# Side-chain changes in a minibinder against a bacterial hexapeptide transferase

A lone phenylalanine marks one end of the site on this target, a bacterial hexapeptide-repeat transferase. From there, a helical surface runs past aliphatic side chains and a lysine to a cluster of arginines and tyrosines.

Target sequence: MTDELKDIIYADLFRYTGNARRFKNIYTCYLEERRSSPEFSYISVMRRTRYYSDQIKKYDGFRKWLYQVKFSVSNFRLDRLSRKYHFQIPYDTEIGKGFYLAHFGRVIIHPKSVIGHNVNVSTGVVIGTQFRGKRKGSPHIGNYVWIGANAVIVGNIRIGNNVLIAPGAYVNFDVPDGSIVIGNPGLIRRSPGATLNYINNTILFDEYNVRSDGVRQW

Starting binder: MSKLEIILLIFINLLELFKEFYEEYVEDGDDESAEKVLKIVKALEKFVKKLKKAYKKEKKEKQ

Predicted starting complex, target first:
Amino acid sequence: MTDELKDIIYADLFRYTGNARRFKNIYTCYLEERRSSPEFSYISVMRRTRYYSDQIKKYDGFRKWLYQVKFSVSNFRLDRLSRKYHFQIPYDTEIGKGFYLAHFGRVIIHPKSVIGHNVNVSTGVVIGTQFRGKRKGSPHIGNYVWIGANAVIVGNIRIGNNVLIAPGAYVNFDVPDGSIVIGNPGLIRRSPGATLNYINNTILFDEYNVRSDGVRQW
Amino acid sequence: MSKLEIILLIFINLLELFKEFYEEYVEDGDDESAEKVLKIVKALEKFVKKLKKAYKKEKKEKQ
């Protein structure tokens, strides 16, 4: 793996392993986690497939052909994992580092969605587009967002940083930083500690805010 | 590109592909296939190391 690809995959890996990876060879931890975690296995192949797709755009001739071969191999594996584990998360979706899938099972994310760093997605989640109206388009989701099982997030909306989307919530509206959303239809409750103890094993990124109680201020 | 540079590029990419196959066999719990592919990976790593040394020597002598 190149250093660029390692940076992303190992940030995702840390979400699953935490500090335990510091006491082992990181490649060994990566292999162990791929073997034991359908969720991390999918994410790592998704990242690789996106990387090869990006490299194809950079090169011509023989180098481009080599990346086309690698892309085809990786994308074939990704399709198999998608069918096996029921993840429908296209490799070309904009997803920040430290992505965490809590459980395998049906997850549907529209490729035009934008998702920030250190986001948790549980099973049964749909992040979808709206084809008509004021909110036509796909969601933009910030950093440190926890999305509970069977939540539905749709339309051209902005979800801020440090947001908890409760299980089963329906979200078709903008959500400010430091909020909890509960119910169908969703109701916003402001909460400075919204994701406290929900999002663990994270690497700090430039666009984060951490609150004074261990979660960065937004 | 020189012939040596082309050969190096081919074997680097072949090594990367076989590492991916190894990772897939480990993931799938097919330890027999994983061990067979790992032997190929180790052989390719040694060969790529030799090619890199030869390429660095060629490039240094042309300066």

Every structure and binding outcome here is a computed prediction, with no experiment behind it. The binder meets the target mainly through its first helix. Each design is compared with the working design, meaning the best one so far.

## Design 1: E45→K

Binder E45, on the second helix, has no lasting contact with the target. Reversing its charge is expected to help, and K45 enters the working design. The lysine makes no steady contact either, although a salt bridge to target R48 passes from binder E23 to E24. The contacts do not clearly explain the gain.

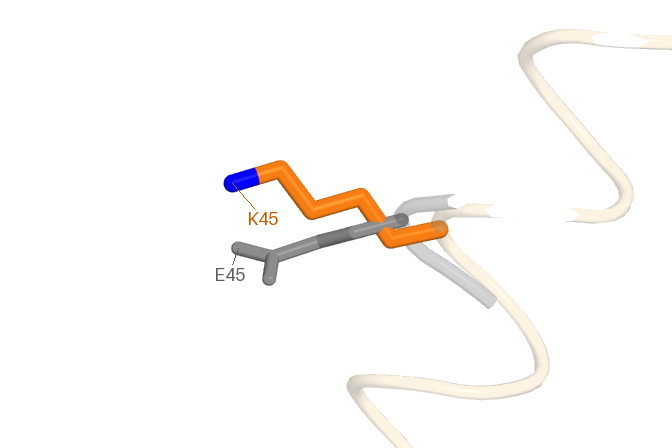
E45→K, with the old side chain gray and the new one orange; target residues, blue in other close-ups, are too distant to be drawn. The close-ups each come from a single predicted structure, whose polar contacts are dashed; the text counts only contacts that most of the models share.

## Design 2: I6→K/L9→F/E27→D/D28→T

Binder I6 and L9 lie against target F62, with L9 also touching R63. Binder E27 pairs with target R34 and R77 and hydrogen-bonds to S41, while binder D28 also pairs with R77.

Together these changes are expected to hurt badly, and they are dropped. No reliable binding pose emerges. Disturbing both ends of the helix may be responsible, but no single change can be blamed.

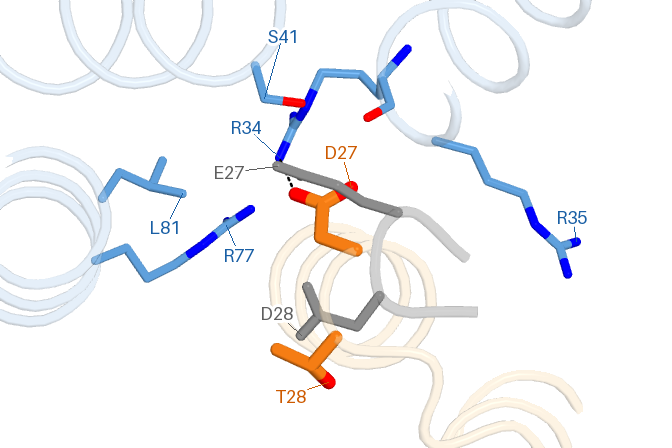
E27→D and D28→T beside target R34, R35, S41 and R77.

## Design 3: E20→M

Midway along the interface, binder E20 rests against target R48 and Y52, forming a salt bridge and a hydrogen bond respectively. Methionine is expected to help, so it is kept.

M20 gives up those polar bonds but still touches both residues, and also reaches target K70 and V73. Binder E23 regains its bridge to R48. A flexible, nonpolar side chain probably suits this spot because the stems of arginine and lysine offer greasy surface alongside the tyrosine and valine.

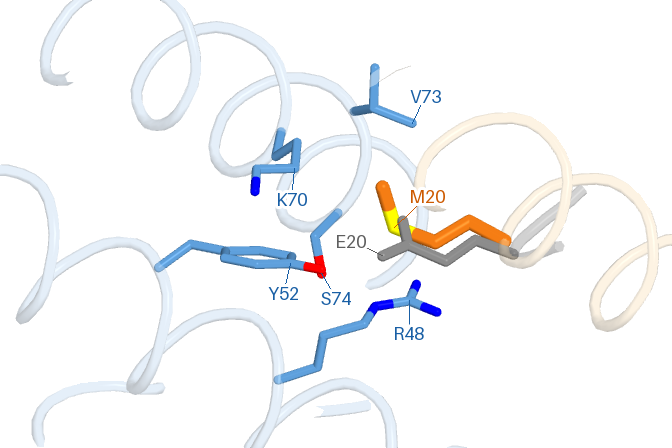
E20→M among target R48, Y52, K70, V73 and S74.

## Design 4: E16→H/L17→F/M20→I/E27→G

Binder E16 pairs with target K70, binder L17 and M20 cover K70 and V73, and binder E27 bridges to target R34 and R77. This combination is expected to hurt severely and is set aside. The binder has no convincing placement, perhaps because a ring and a branched side chain fit the centre poorly just as the flanking acids disappear.

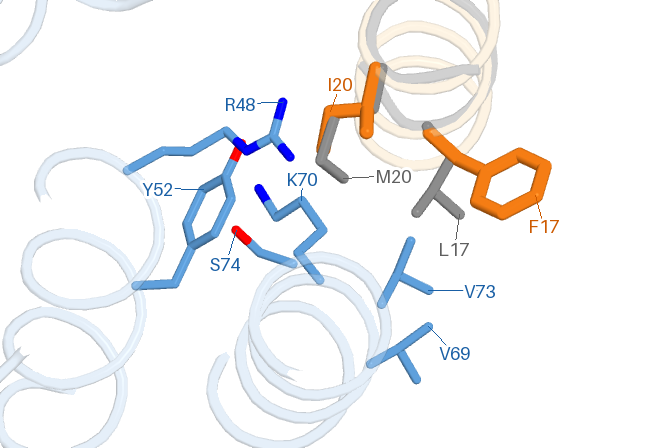
M20→I and L17→F, superimposed on the working design's pose, with target R48, Y52, K70 and V73.

## Design 5: Y22→L

Binder Y22 leans on target L31. Although leucine is also hydrophobic, the swap is expected to hurt a great deal, and tyrosine stays. With no trustworthy pose to inspect, the reason is uncertain, but leucine may lack the reach or flat surface needed at this edge of the site.

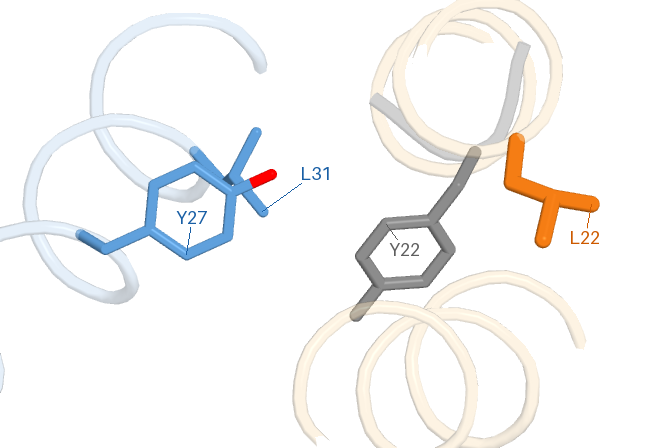
Y22→L next to target Y27 and L31.

## Design 6: N13→T

Binder N13 touches target L66 and hydrogen-bonds to K70. Threonine is expected to hurt markedly here, so the working design is unchanged.

The binder shifts, bringing T13 against target V69. Binder E5 and L9 lose target R63, and binder E5 and L8 replace I10 against target F62. Losing the hydrogen bond may let the helix slide in this sequence context.

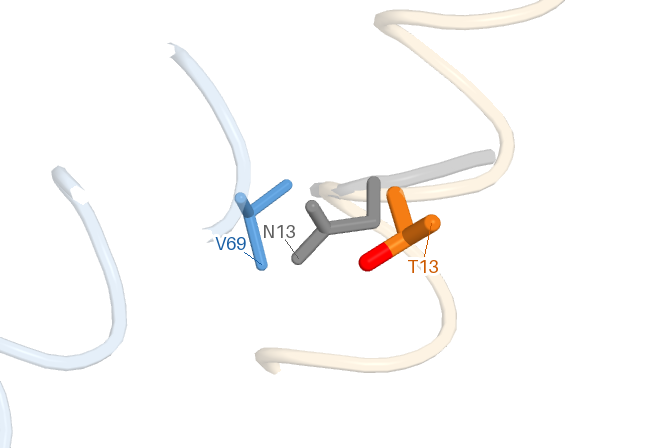
N13→T near target V69, with the earlier binder superimposed on the variant's pose.

## Design 7: I10→L

Binder I10 sits against target F62. Its isomer is expected to make no real difference and is not adopted. L10 touches the same ring, now joined by binder I6, which suggests that this patch accepts either branching pattern.

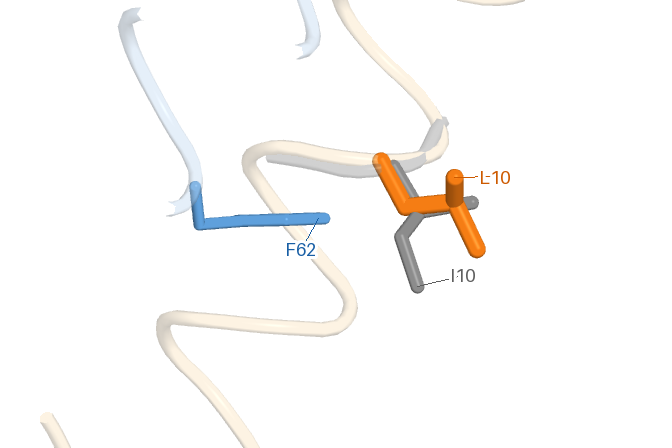
I10→L beside target F62.

## Design 8: E24→D

Binder E24 forms a salt bridge with target R48 and lies along R77. Shortening the acid leaves predicted binding about level, so E24 remains.

D24 bridges to target R34, R48 and R77, but binder E23 loses its bridge to R48 and binder L17 loses touch with target K70. The gains and losses may simply cancel.

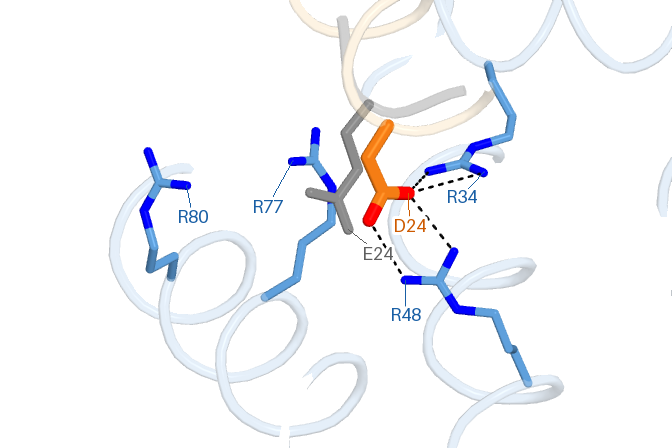
E24→D among target R34, R48, R77 and R80.

## Design 9: L17→I

Binder L17 contacts target K70 and V73. Isoleucine is expected neither to help nor to hurt, and leucine is retained. I17 keeps K70 but loses V73, while binder N13 settles against K70, possibly making up the difference.

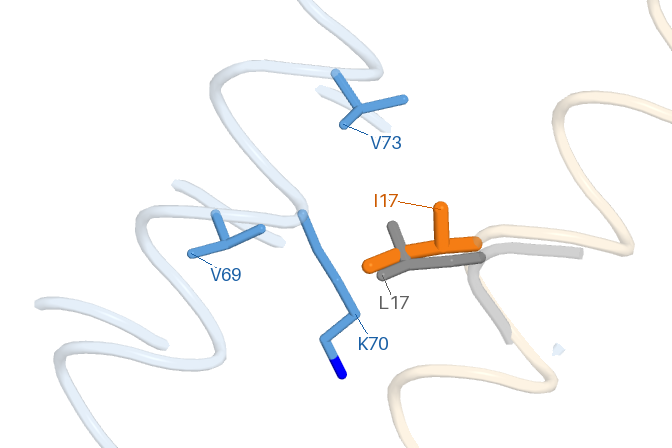
L17→I with target V69, K70 and V73.

## Design 10: F21→L/E24→Q/E27→K/G29→N

Binder F21 touches target V73, binder E24 and E27 pair with the arginine cluster, and G29 in the binder's loop grazes target R35. The set is expected to hurt heavily and is discarded. No dependable pose is found. Removing acids and placing a lysine among arginines is a plausible cause, though the other changes may contribute.

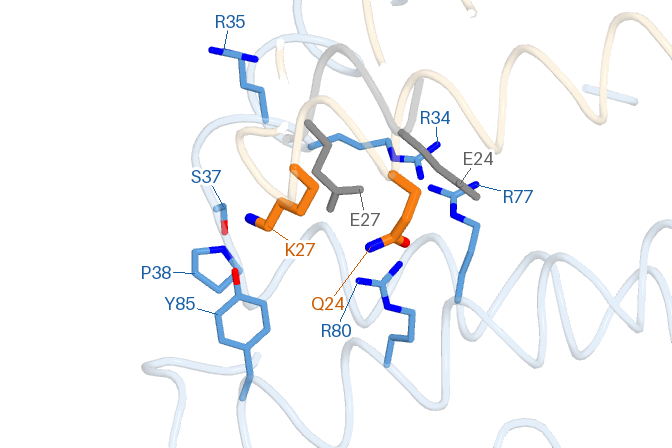
E27→K and E24→Q near target R34, R35, R77 and R80.

## Design 11: N13→T/K19→Q/E24→D/E27→A

Binder N13 contacts target L66 and K70, whereas binder K19 has no steady partner. Binder E24 pairs with target R48, and binder E27 with target R34 and R77. These changes are expected to help, and all four pass into the working design.

T13 now nestles against L66 and K70, and Q19 hydrogen-bonds to target Y27. D24 bridges to R34, R48 and R77, while A27 still touches R34. Binder E16 gains a hydrogen bond to target Y52, and binder E23 loses its salt bridges.

Alone, N13→T is strongly unfavorable and E24→D neutral, so context appears to matter. Perhaps D24 takes over the charge pairing of E27 while Q19 steadies the helix, but no individual change can claim the gain.

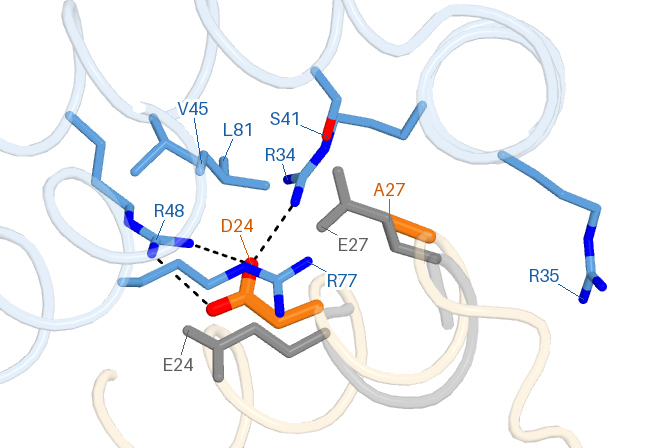
E24→D and E27→A with target R34, S41, R48 and R77.

## Design 12: E23→Q

Binder E23 hydrogen-bonds to target Y27 and Y30 and touches L31. Removing its charge is expected to have little effect, and the change is not kept. Q23 preserves the bond to Y27 and contact with Y30 and L31, although binder Q19 loses its own bond to Y27. The charge is probably dispensable because E23 no longer pairs with an arginine.

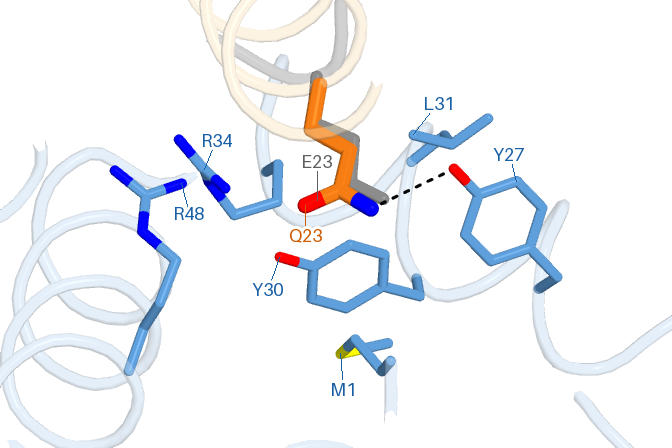
E23→Q beside target Y27, Y30, L31, R34 and R48.

## Design 13: E16→Q/L17→Q/M20→Q/D24→Q

Binder E16, L17 and M20 surround target K70, and binder D24 engages the arginine cluster. Glutamine at all four positions is expected to hurt greatly, so none is carried forward. The binder's position becomes uncertain, likely because neutral, polar amides supply neither the hydrophobic surface nor the negative charge they replace.

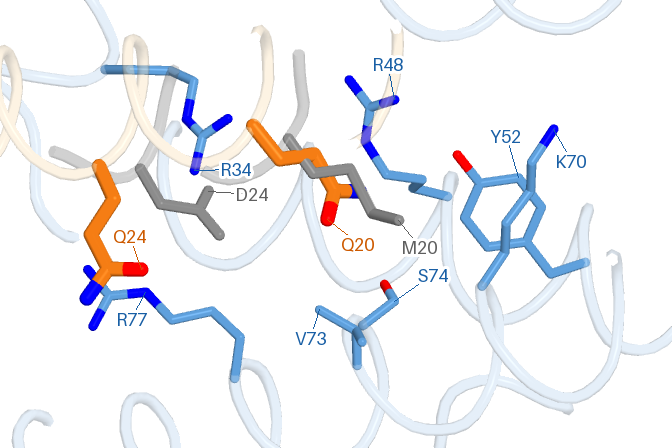
M20→Q and D24→Q among target R34, R48, Y52, K70 and R77.

## Design 14: E23→D/D24→A/D28→K/D31→G

Binder E23 bonds to target Y27 and Y30, and binder D24 to the arginine cluster. Binder D28 and D31, the latter on the second helix, pair with target R77 and R35 respectively.

This set is expected to hurt sharply and is left behind. The binder adopts a different pose, with D23 against target Y198 and no stable contacts from the other new residues. Losing so much negative charge probably releases it from the arginines.

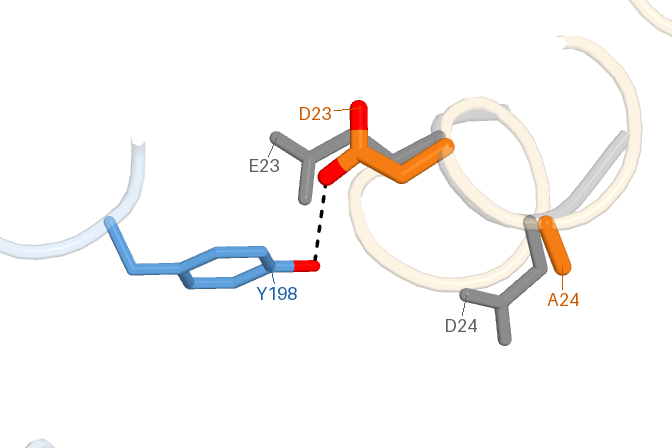
E23→D and D24→A with target Y198, the earlier binder superimposed on the variant's pose.

## Design 15: V26→E

Binder V26 rests on target L31. Predicted binding is essentially unchanged with glutamate, so valine stays. E26 only brushes target L31 and R35 and forms no salt bridge, suggesting that this rim position contributes little.

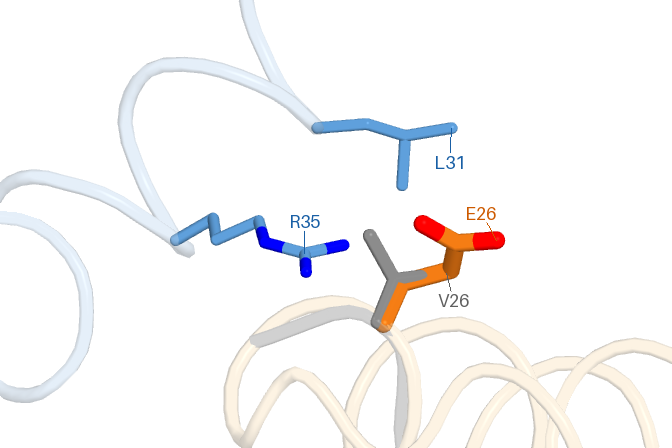
V26→E near target L31 and R35.

## The resulting binder and what the target wants

The best overall is design 11: MSKLEIILLIFITLLELFQMFYEDYVADGDDESAEKVLKIVKALKKFVKKLKKAYKKEKKEKQ

It carries N13→T/K19→Q/E20→M/E24→D/E27→A/E45→K, has a confidently modelled interface, and is predicted to bind far better than the start.

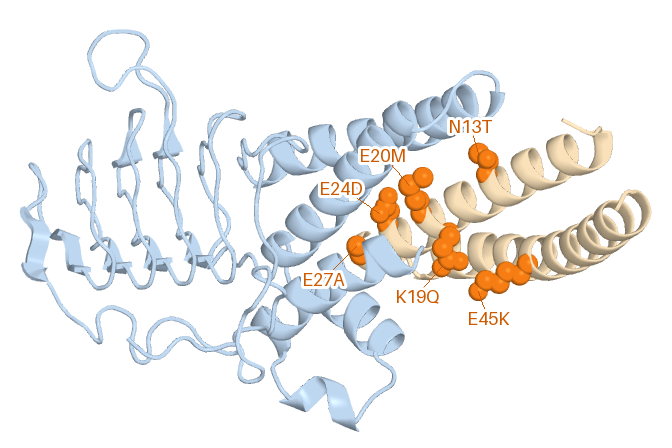
The whole final complex, with the target pale blue, the binder pale orange and side chains that differ from the start as orange spheres.

The predictions favor a helix that is largely hydrophobic along its early and middle turns and acidic toward its end. Binder I6 and I10 cover target F62, with leucine also acceptable at 10. In the centre, they favor methionine over glutamate at binder position 20, beside F21 and either leucine or isoleucine at 17. Binder E5 and E16 pair with target R63 and K70, and binder Y22 is strongly preferred to leucine against target L31.

At the arginine cluster, the favored design keeps acids at binder positions 24, 28 and 31, although their separate contributions are untested. In that setting, positions 23 and 27 need no charge, and an extra acid at 26 adds nothing.

The predictions argue against stripping several of these acids while adding lysine, or turning the centre over to glutamines. Threonine at binder position 13 is favored only with its accompanying changes, so it is best transferred together with them.